# Fitting a nanobody to a bacterial SGNH esterase domain

A phenylalanine stands out on one helix of the target, a bacterial SGNH hydrolase-type esterase domain-containing protein. The binder is a nanobody. Every structure here is computed, and every binding outcome is inferred from those structures without measurement.

Target: MDKIVKLIKESNPQAKIVFVATISPNKSLYALRQVELSKEKRVQWANERIAYIKNHIKYAKDHHIPLVNVYEKSLDEKRDGQIKYISETDYIHPSPKGIYLISEEIAKFIFENNILN

Starting nanobody: QVQLQESGGGLVQAGGSLRLSCAASGSIARFFILGWYRQAPGKQRELVAVIVGGVTRYADSVKGRFTISRDNAKNTVYLQMDSLRPEDTAVYYCNAQDADEGPSNYWGQGTQVTVSS

Here is the predicted structure of the unmutated complex.
């Protein structure tokens, strides 16, 4: 999931916007069965996707917008996107485990911010 | 646009059970985030349970006693409350949020739950 998710709370007239940074692509596998790409182009396309995600993370930080950073949770120890979170059918979209990670991180965030004043 | 109506509240003795229902005037399948909140007199409203996608999460005070669920065919969200305690006494509110851009934060009118010793 690469869309920015906005949360609006009715009990607060100044409803807060919350950004969700999605799972990272894997640089070696991005779009593997969808588009014929050279190894170098595949990395380039993955990096452009990562840059898009990172731009939204930076924007949230710079403007003090609350952020659910699933991107960071999705990385392996080499800071590449973990394959288990990526669909094996297209290597672009989240796998079932990826969807679960996104949902779990959002649920945790909602509980951390459930207090209404 | 969408209206939420809670029911199933009432008076119950400690240790008893209640099942709350939240009926929606439209399809709930489109809501990524569904939740139950409660507010006791003189207290702030608190999140009790949430569904995000397929992930459920609960406040520590109700874990193991309360179960949130959804039935998309009936456009209804449920809160099964078992082993009720006097401190569970509150008005319970149903909430639905759409994760996409647009107006998406809907609240019900609330249903009173009173747990006597």
């Amino acid at each position: 999931m690469d869309k920015i998710v906005k949360l609006i709370k009715e009990s607060n007239p100044q409803a807060k916007i919350v950004f969700v940074a999605t799972i990272s692509p894997n640089k070696s596998l991005y779009a593997l069965r969808q588009v014929e790409l050279s190894k170098e182009k595949r990395v380039q396309w993955a990096n452009e996707r990562i840059a898009y995600i990172k731009n939204h993370i930076k924007y949230a930080k710079d403007h003090h917008i609350p952020l659910v950073n699933v991107y960071e949770k999705s990385l392996d120890e080499k800071r590449d996107g973990q394959i288990k979170y990526i669909s094996e059918t297209d290597y672009i979209h989240p796998s079932p485990k990826g969807i679960y990670l996104i949902s779990e991180e959002i649920a945790k965030f909602i509980f951390e911010n459930n207090i209404l004043n | 646009q969408v209206q939420l109506q809670e029911s199933g509240g009432g008076l119950v003795q400690a240790g008893g059970s209640l099942r709350l229902s939240c009926a929606a005037s439209g399809s709930i399948a489109r809501f990524f985030i569904l939740g139950w909140y409660r507010q006791a007199p003189g207290k702030q409203r608190e999140l009790v349970a949430v569904i995000v996608g397929g992930v459920t999460r609960y406040a520590d005070s109700v874990k193991g006693r309360f179960t949130i669920s959804r039935d998309n065919a009936k456009n209804t969200v449920y809160l099964q409350m078992d082993s009720l305690r006097p401190e569970d006494t509150a008005v319970y509110y149903c909430n639905a949020q759409d994760a996409d851009e647009g107006p998406s934060n809907y609240w019900g009118q609330g249903t009173q739950v009173t747990v006597s010793s």

Numbering is sequential along each chain, with no antibody scheme. Changed residues are the binder's, and the residues they touch are the target's. Each step modifies the baseline, the best design so far.

## Threonine in place of Gly54, leucine in place of Ala99

Problem: Gly54 in CDR2 grazes target Ser103, and Ala99 in CDR3 rests on Val5. Should I worry that these changes might wreck binding?

Solution: No, they should enhance it, and both enter the baseline. Thr54 brushes Tyr100, while Leu99 reaches Val5 and Leu7, plausibly burying more hydrophobic surface. Binder Asn105 stops packing against Lys9.

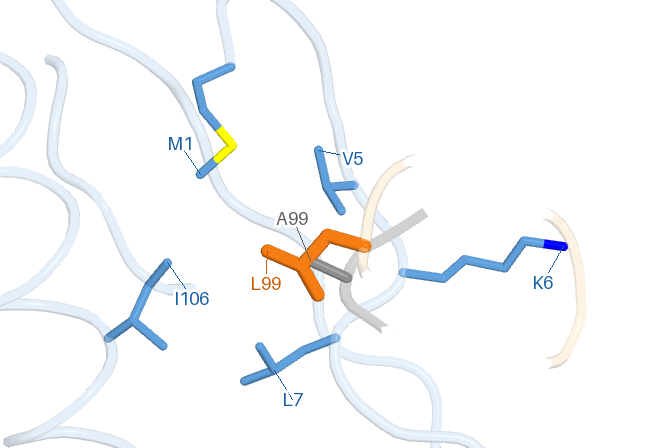
Leucine in place of Ala99 near Val5 and Leu7, with the old side chain gray, the new orange and target residues blue. Each close-up shows one of several predicted models, with close polar atoms joined by dashes; a bond that most other predictions lack is treated as absent in the text.

## Leucine in place of Gly53, tryptophan in place of Val55, valine in place of Gln97

Problem: Gly53 skims target Ser103, Val55 meets Tyr100, Ser103 and Glu104, and Gln97 hydrogen-bonds to Ile8's backbone. Tell me if these changes compromise binding.

Solution: Yes, severely, the prediction says. No reliable pose emerges. Tryptophan may crowd the helix, and valine cannot supply glutamine's hydrogen bond.

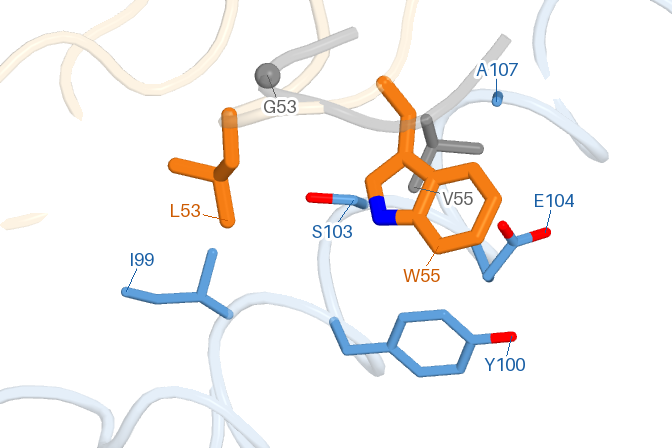
Trp55 and Leu53 near target Tyr100, Ser103 and Glu104.

## Valine in place of Phe32, glutamine in place of Val50, tyrosine in place of Leu99

Problem: Phe32 in CDR1 touches target Ser103, Val50 touches Phe111, and Leu99 touches Val5 and Leu7. Is this an improvement or a liability?

Solution: It is a large predicted liability, leaving the pose uncertain. Polar glutamine may suit Phe111's ring poorly.

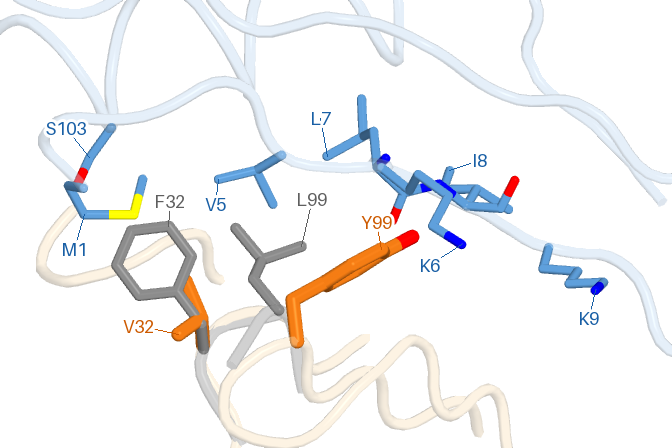
Tyr99 and Val32, overlaid on the earlier pose, near target Val5, Leu7 and Ser103.

## Tryptophan in place of Arg57, phenylalanine in place of Leu99

Problem: Arg57 lies along target Ala107, Lys108 and Phe111, and Leu99 against Val5 and Leu7. Determine whether binding rises.

Solution: No, predicted binding falls. Trp57 keeps those partners and binder Val52 gains a backbone hydrogen bond to Ser103. Phe99 moves to Lys6 and Ile106, so its ring may not fit where leucine does.

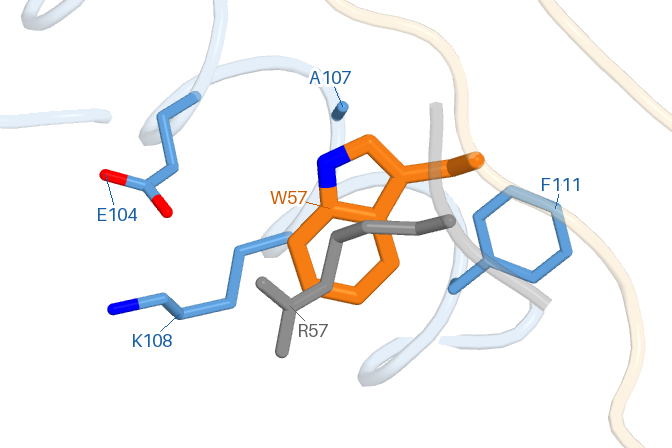
Trp57 beside target Ala107, Lys108 and Phe111.

## Tryptophan in place of Phe32, tyrosine in place of Val50, glutamine in place of Arg57

Problem: Phe32 meets target Ser103, while Val50 and Arg57 share Phe111. Should I fear for binding?

Solution: Yes, it is predicted to worsen, with no dependable pose. The larger side chains may obstruct the helix.

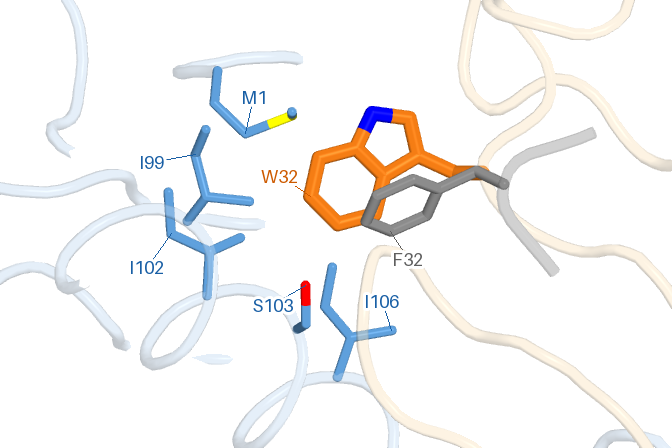
Trp32 near target Ile102, Ser103 and Ile106.

## Leucine in place of Ile33, histidine in place of Arg57, asparagine in place of Tyr58

Problem: Ile33 sits on target Ile110, Arg57 spans Ala107, Lys108 and Phe111, and Tyr58 grazes Phe111. Tell me if binding suffers.

Solution: Yes, modelled binding suffers. Leu33 trades Ile110 for Leu116, His57 loses Lys108, and Asn58 still grazes Phe111. The lost helix packing may outweigh gains elsewhere: binder Phe32 reaches Ile106, and binder Arg45 forms a salt bridge with Glu10.

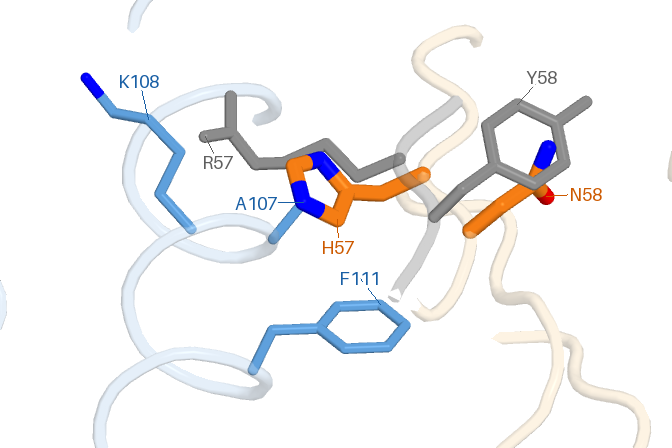
His57 and Asn58 near target Ala107 and Phe111.

## Arginine in place of Phe32, proline in place of Val52, phenylalanine in place of Tyr58

Problem: Phe32 contacts target Ser103, Val52 nestles among Ser103, Ile106 and Ala107, and Tyr58 skims Phe111. Do these changes help or harm?

Solution: They do great harm in the prediction, which settles on no pose. Proline may distort CDR2, and arginine brings charge near hydrophobic surface.

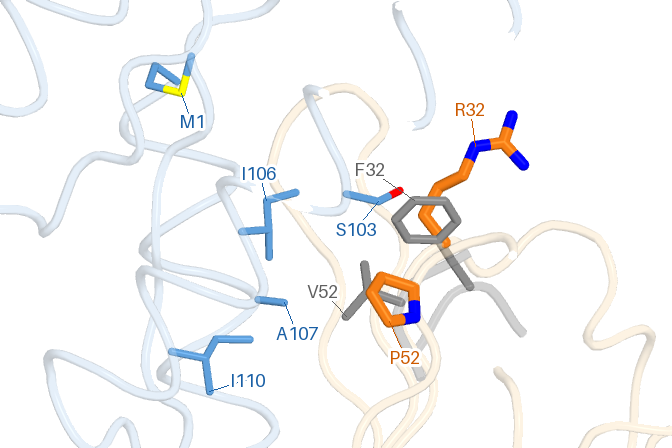
Pro52 and Arg32 near target Ser103, Ile106 and Ala107.

## Aspartate in place of Val52, asparagine in place of Leu99

Problem: Val52 covers target Ser103, Ile106 and Ala107, and Leu99 covers Val5 and Leu7. Determine whether binding strengthens.

Solution: No, it is predicted to fall sharply, without a credible pose. Burying polar groups against these largely greasy patches probably costs them water without offering replacement partners.

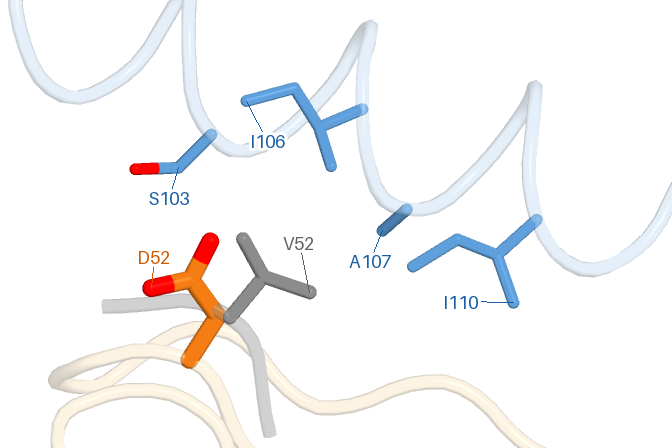
Asp52, overlaid on the earlier pose, near target Ile106 and Ala107.

## Tyrosine in place of Arg57, methionine in place of Ala59

Problem: Arg57 rests on target Ala107, Lys108 and Phe111, which Ala59 just reaches. Should I worry about these changes?

Solution: Yes, binding is expected to weaken. Both new residues keep the old partners, so the contacts do not explain the decline.

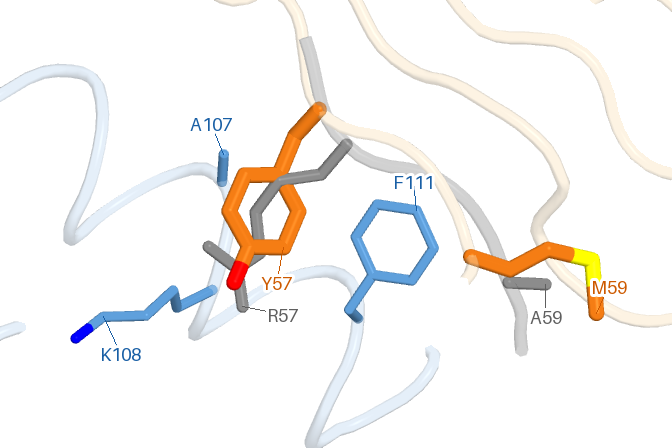
Tyr57 and Met59 near target Lys108 and Phe111.

## Leucine in place of Phe32, alanine in place of Gly53, arginine in place of Gln97

Problem: Phe32 and, faintly, Gly53 touch target Ser103, while Gln97 bonds to Ile8's backbone. Tell me if binding is compromised.

Solution: Yes, according to the prediction. Leu32 only brushes Lys3 and Ile106, and Ala53 still skims Ser103. Arg97 turns to Leu116, and the lost backbone bond may contribute.

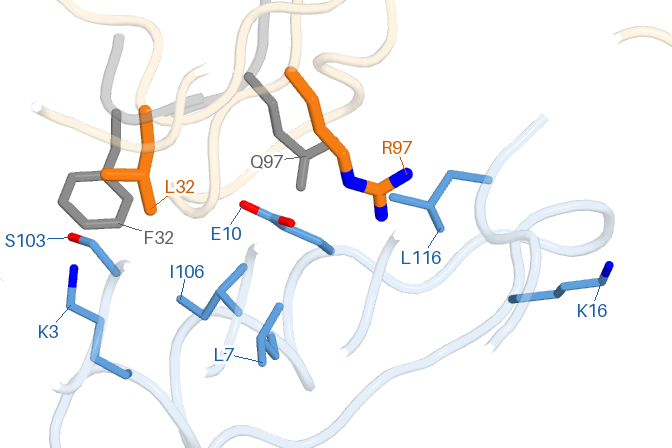
Arg97 and Leu32 near target Lys3, Ile106 and Leu116.

## Isoleucine in place of Phe32, aspartate in place of Gly53, threonine in place of Arg57

Problem: Phe32 and Gly53 lie by target Ser103, and Arg57 along Ala107, Lys108 and Phe111. Are these changes a gain or a liability?

Solution: Neither; they look about neutral in the model, and the baseline stays. Ile32 has no lasting contact, Asp53 grazes Ile99 and Ser103, and Thr57 keeps only Phe111. Neither Phe32 nor Arg57 seems indispensable.

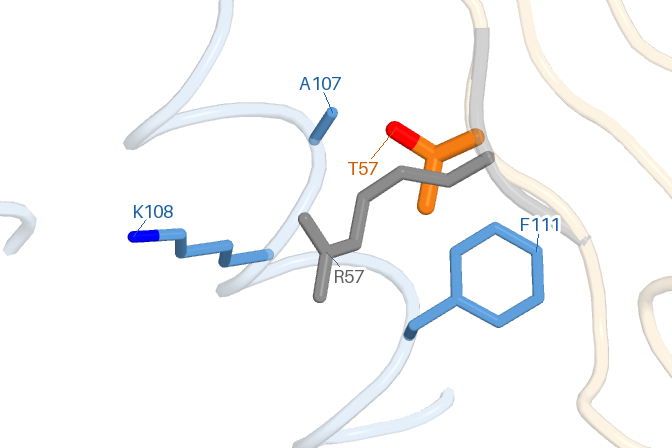
Thr57 near target Ala107 and Phe111.

## Tyrosine in place of Phe32, threonine in place of Gly53

Problem: Phe32 leans on target Ser103, which Gly53 barely reaches. Determine whether binding rises.

Solution: No, predicted binding stays roughly flat, so neither change is kept. Tyr32 moves to Met1 and Thr53 hydrogen-bonds to Ser103. Such a bond may merely replace one with water.

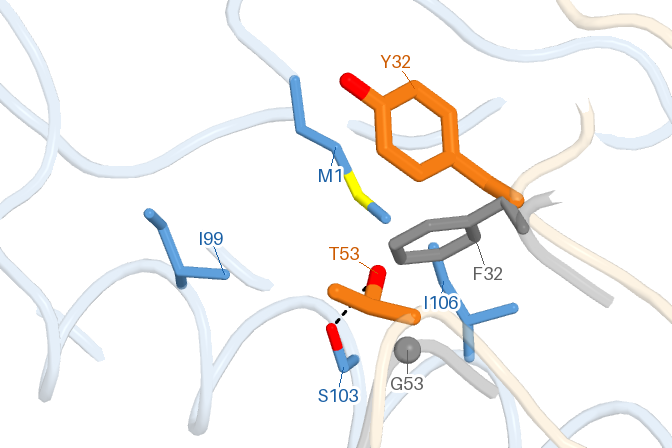
Tyr32 and Thr53 near target Met1 and Ser103.

## Tyrosine in place of Val52, methionine in place of Arg57 and Leu99

Problem: Val52 and Arg57 flank target Ala107 on the helix, and Leu99 meets Val5 and Leu7. Might these changes wreck binding?

Solution: Yes, it is predicted to worsen greatly, and the pose is unresolved. Tyrosine may be too large for valine's niche.

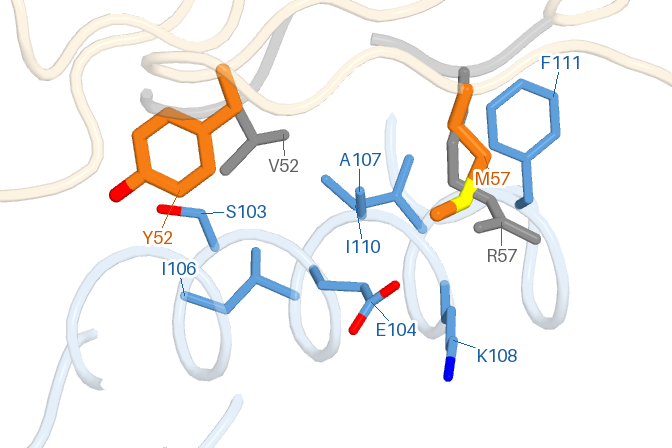
Met57 and Tyr52 near target Ile106, Ala107 and Phe111.

## Glutamine in place of Ile33, asparagine in place of Gln97

Problem: Ile33 presses on target Ile110, and Gln97 bonds to Ile8's backbone. Tell me if these changes undermine binding.

Solution: Yes, predicted binding drops, with no trustworthy pose. Gln33 is polar for this spot, and the shorter Asn97 may not reach the backbone.

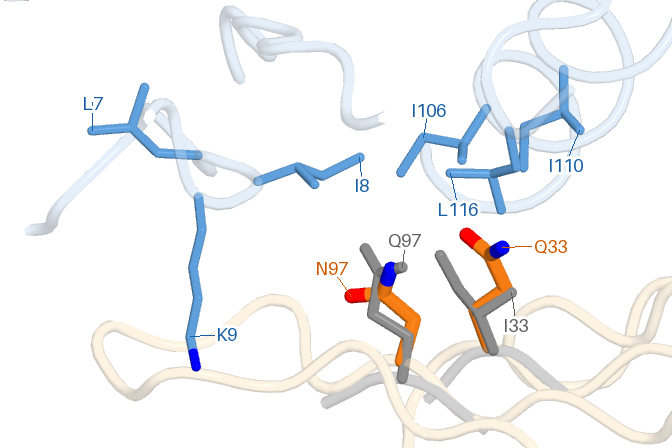
Asn97 and Gln33 near target Ile8 and Ile110.

## Isoleucine in place of Val50, asparagine in place of Val52, valine in place of Thr54

Problem: Val50 touches target Phe111, Val52 touches Ser103, Ile106 and Ala107, and Thr54 brushes Tyr100. Is this beneficial or a liability?

Solution: It is a major predicted liability, lacking a convincing pose. Asn52 is a suspect, since every design replacing Val52 fares far worse, though always alongside other changes.

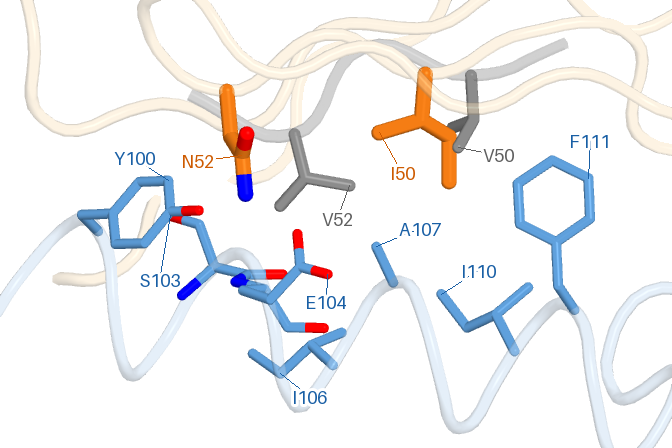
Asn52 and Ile50 near target Ile106, Ala107 and Phe111.

## Tyrosine in place of Val50, glutamine in place of Arg57, valine in place of Gln97

Problem: Val50 and Arg57 contact target Phe111, and Gln97 holds Ile8's backbone. Determine whether binding improves.

Solution: No, modelled binding falls steeply, and no pose is secure. The Tyr50 and Gln57 pair fares poorly again, and losing Gln97's bond may add to the cost.

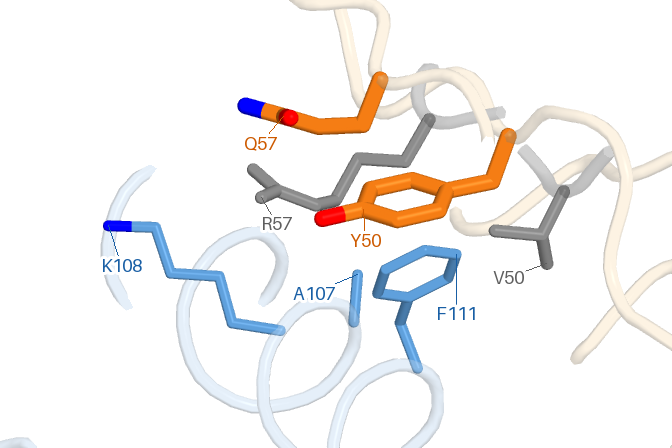
Gln57 and Tyr50 near target Ala107 and Phe111.

## Glutamate in place of Asp98 and Asn105, glycine in place of Asp100

Problem: Neither CDR3 aspartate makes steady contact, while Asn105 hydrogen-bonds to target Lys9's backbone. Should I worry about binding?

Solution: No, these changes should enhance it, and all join the baseline. The pose shifts: Glu98 grazes Lys6, Gly100 grazes Val5 and Lys6, and Glu105 rests on Ile8. Binder Phe32 gains Ile106, Arg45 a salt bridge with Glu10, and Val52 a backbone bond to Ser103, while Arg57 releases Lys108. Glycine's flexibility may help the loop settle.

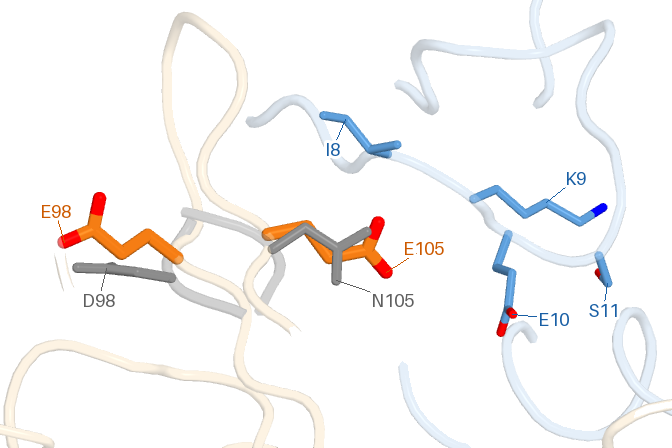
Glu105 and Glu98 near target Ile8 and Lys9.

## Leucine in place of Ile28, asparagine in place of Gly102, arginine in place of Ser104

Problem: None of these binder residues touches the target consistently. Tell me if changing them compromises binding.

Solution: It doesn't; predicted binding strengthens, and all are kept. The new residues make no steady contact either, so contacts offer no explanation, though loop shape might.

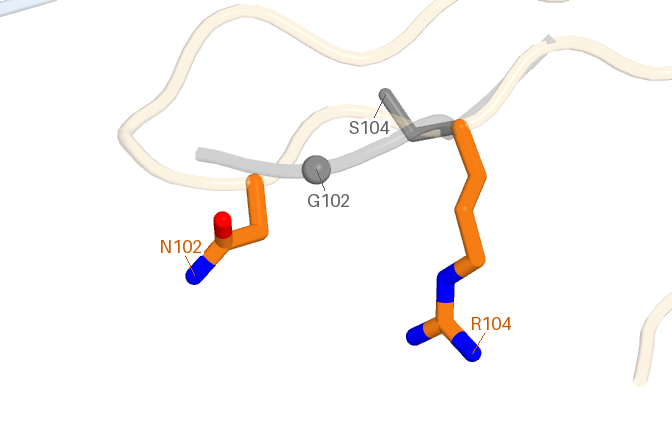
Asn102 and Arg104 with the two binders superimposed and no target residue close enough to draw.

## What the target wants

This last baseline is the best overall. It is predicted to bind far better than the start, with moderate confidence in its interface.

Final nanobody: QVQLQESGGGLVQAGGSLRLSCAASGSLARFFILGWYRQAPGKQRELVAVIVGTVTRYADSVKGRFTISRDNAKNTVYLQMDSLRPEDTAVYYCNAQELGENPREYWGQGTQVTVSS

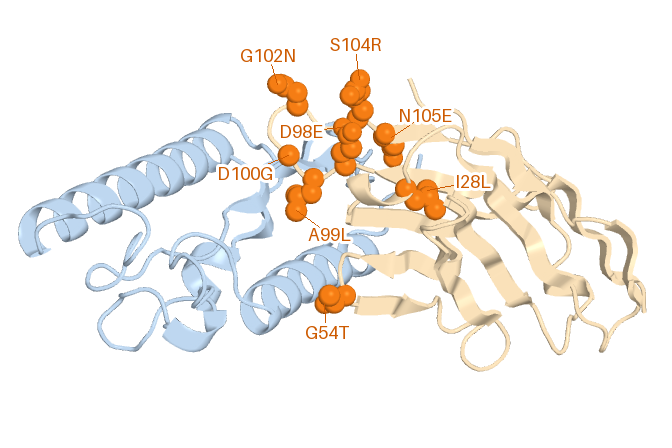
The final complex, with the target pale blue, the binder pale orange and side chains differing from the start as orange spheres.

The predictions favor compact hydrophobic side chains against the target helix: binder Val52 on Ile106 and Ala107, Val50 with Leu47 on Phe111, Ile33 on Ile110, and Val55 by Tyr100. Polar contacts accompany them, with backbone bonds from Val52 and Thr54 to Ser103 and a salt bridge from Arg57 to target Glu104. Binder positions 32, 53 and 57 tolerate some substitutions.

In CDR3, the predictions favor leucine at 99, which ends up against target Asp2, Val20 and Ile106. Binder Gly100 and Glu101 hydrogen-bond to the target's N-terminal residues, and Pro103 and Glu105 pack against Val5.

They argue against polar groups at binder positions 33, 50, 52 and 99, large rings at 50, 52, 55 and 99, and replacing Gln97. Because changes always come in groups, each of these preferences remains an inference.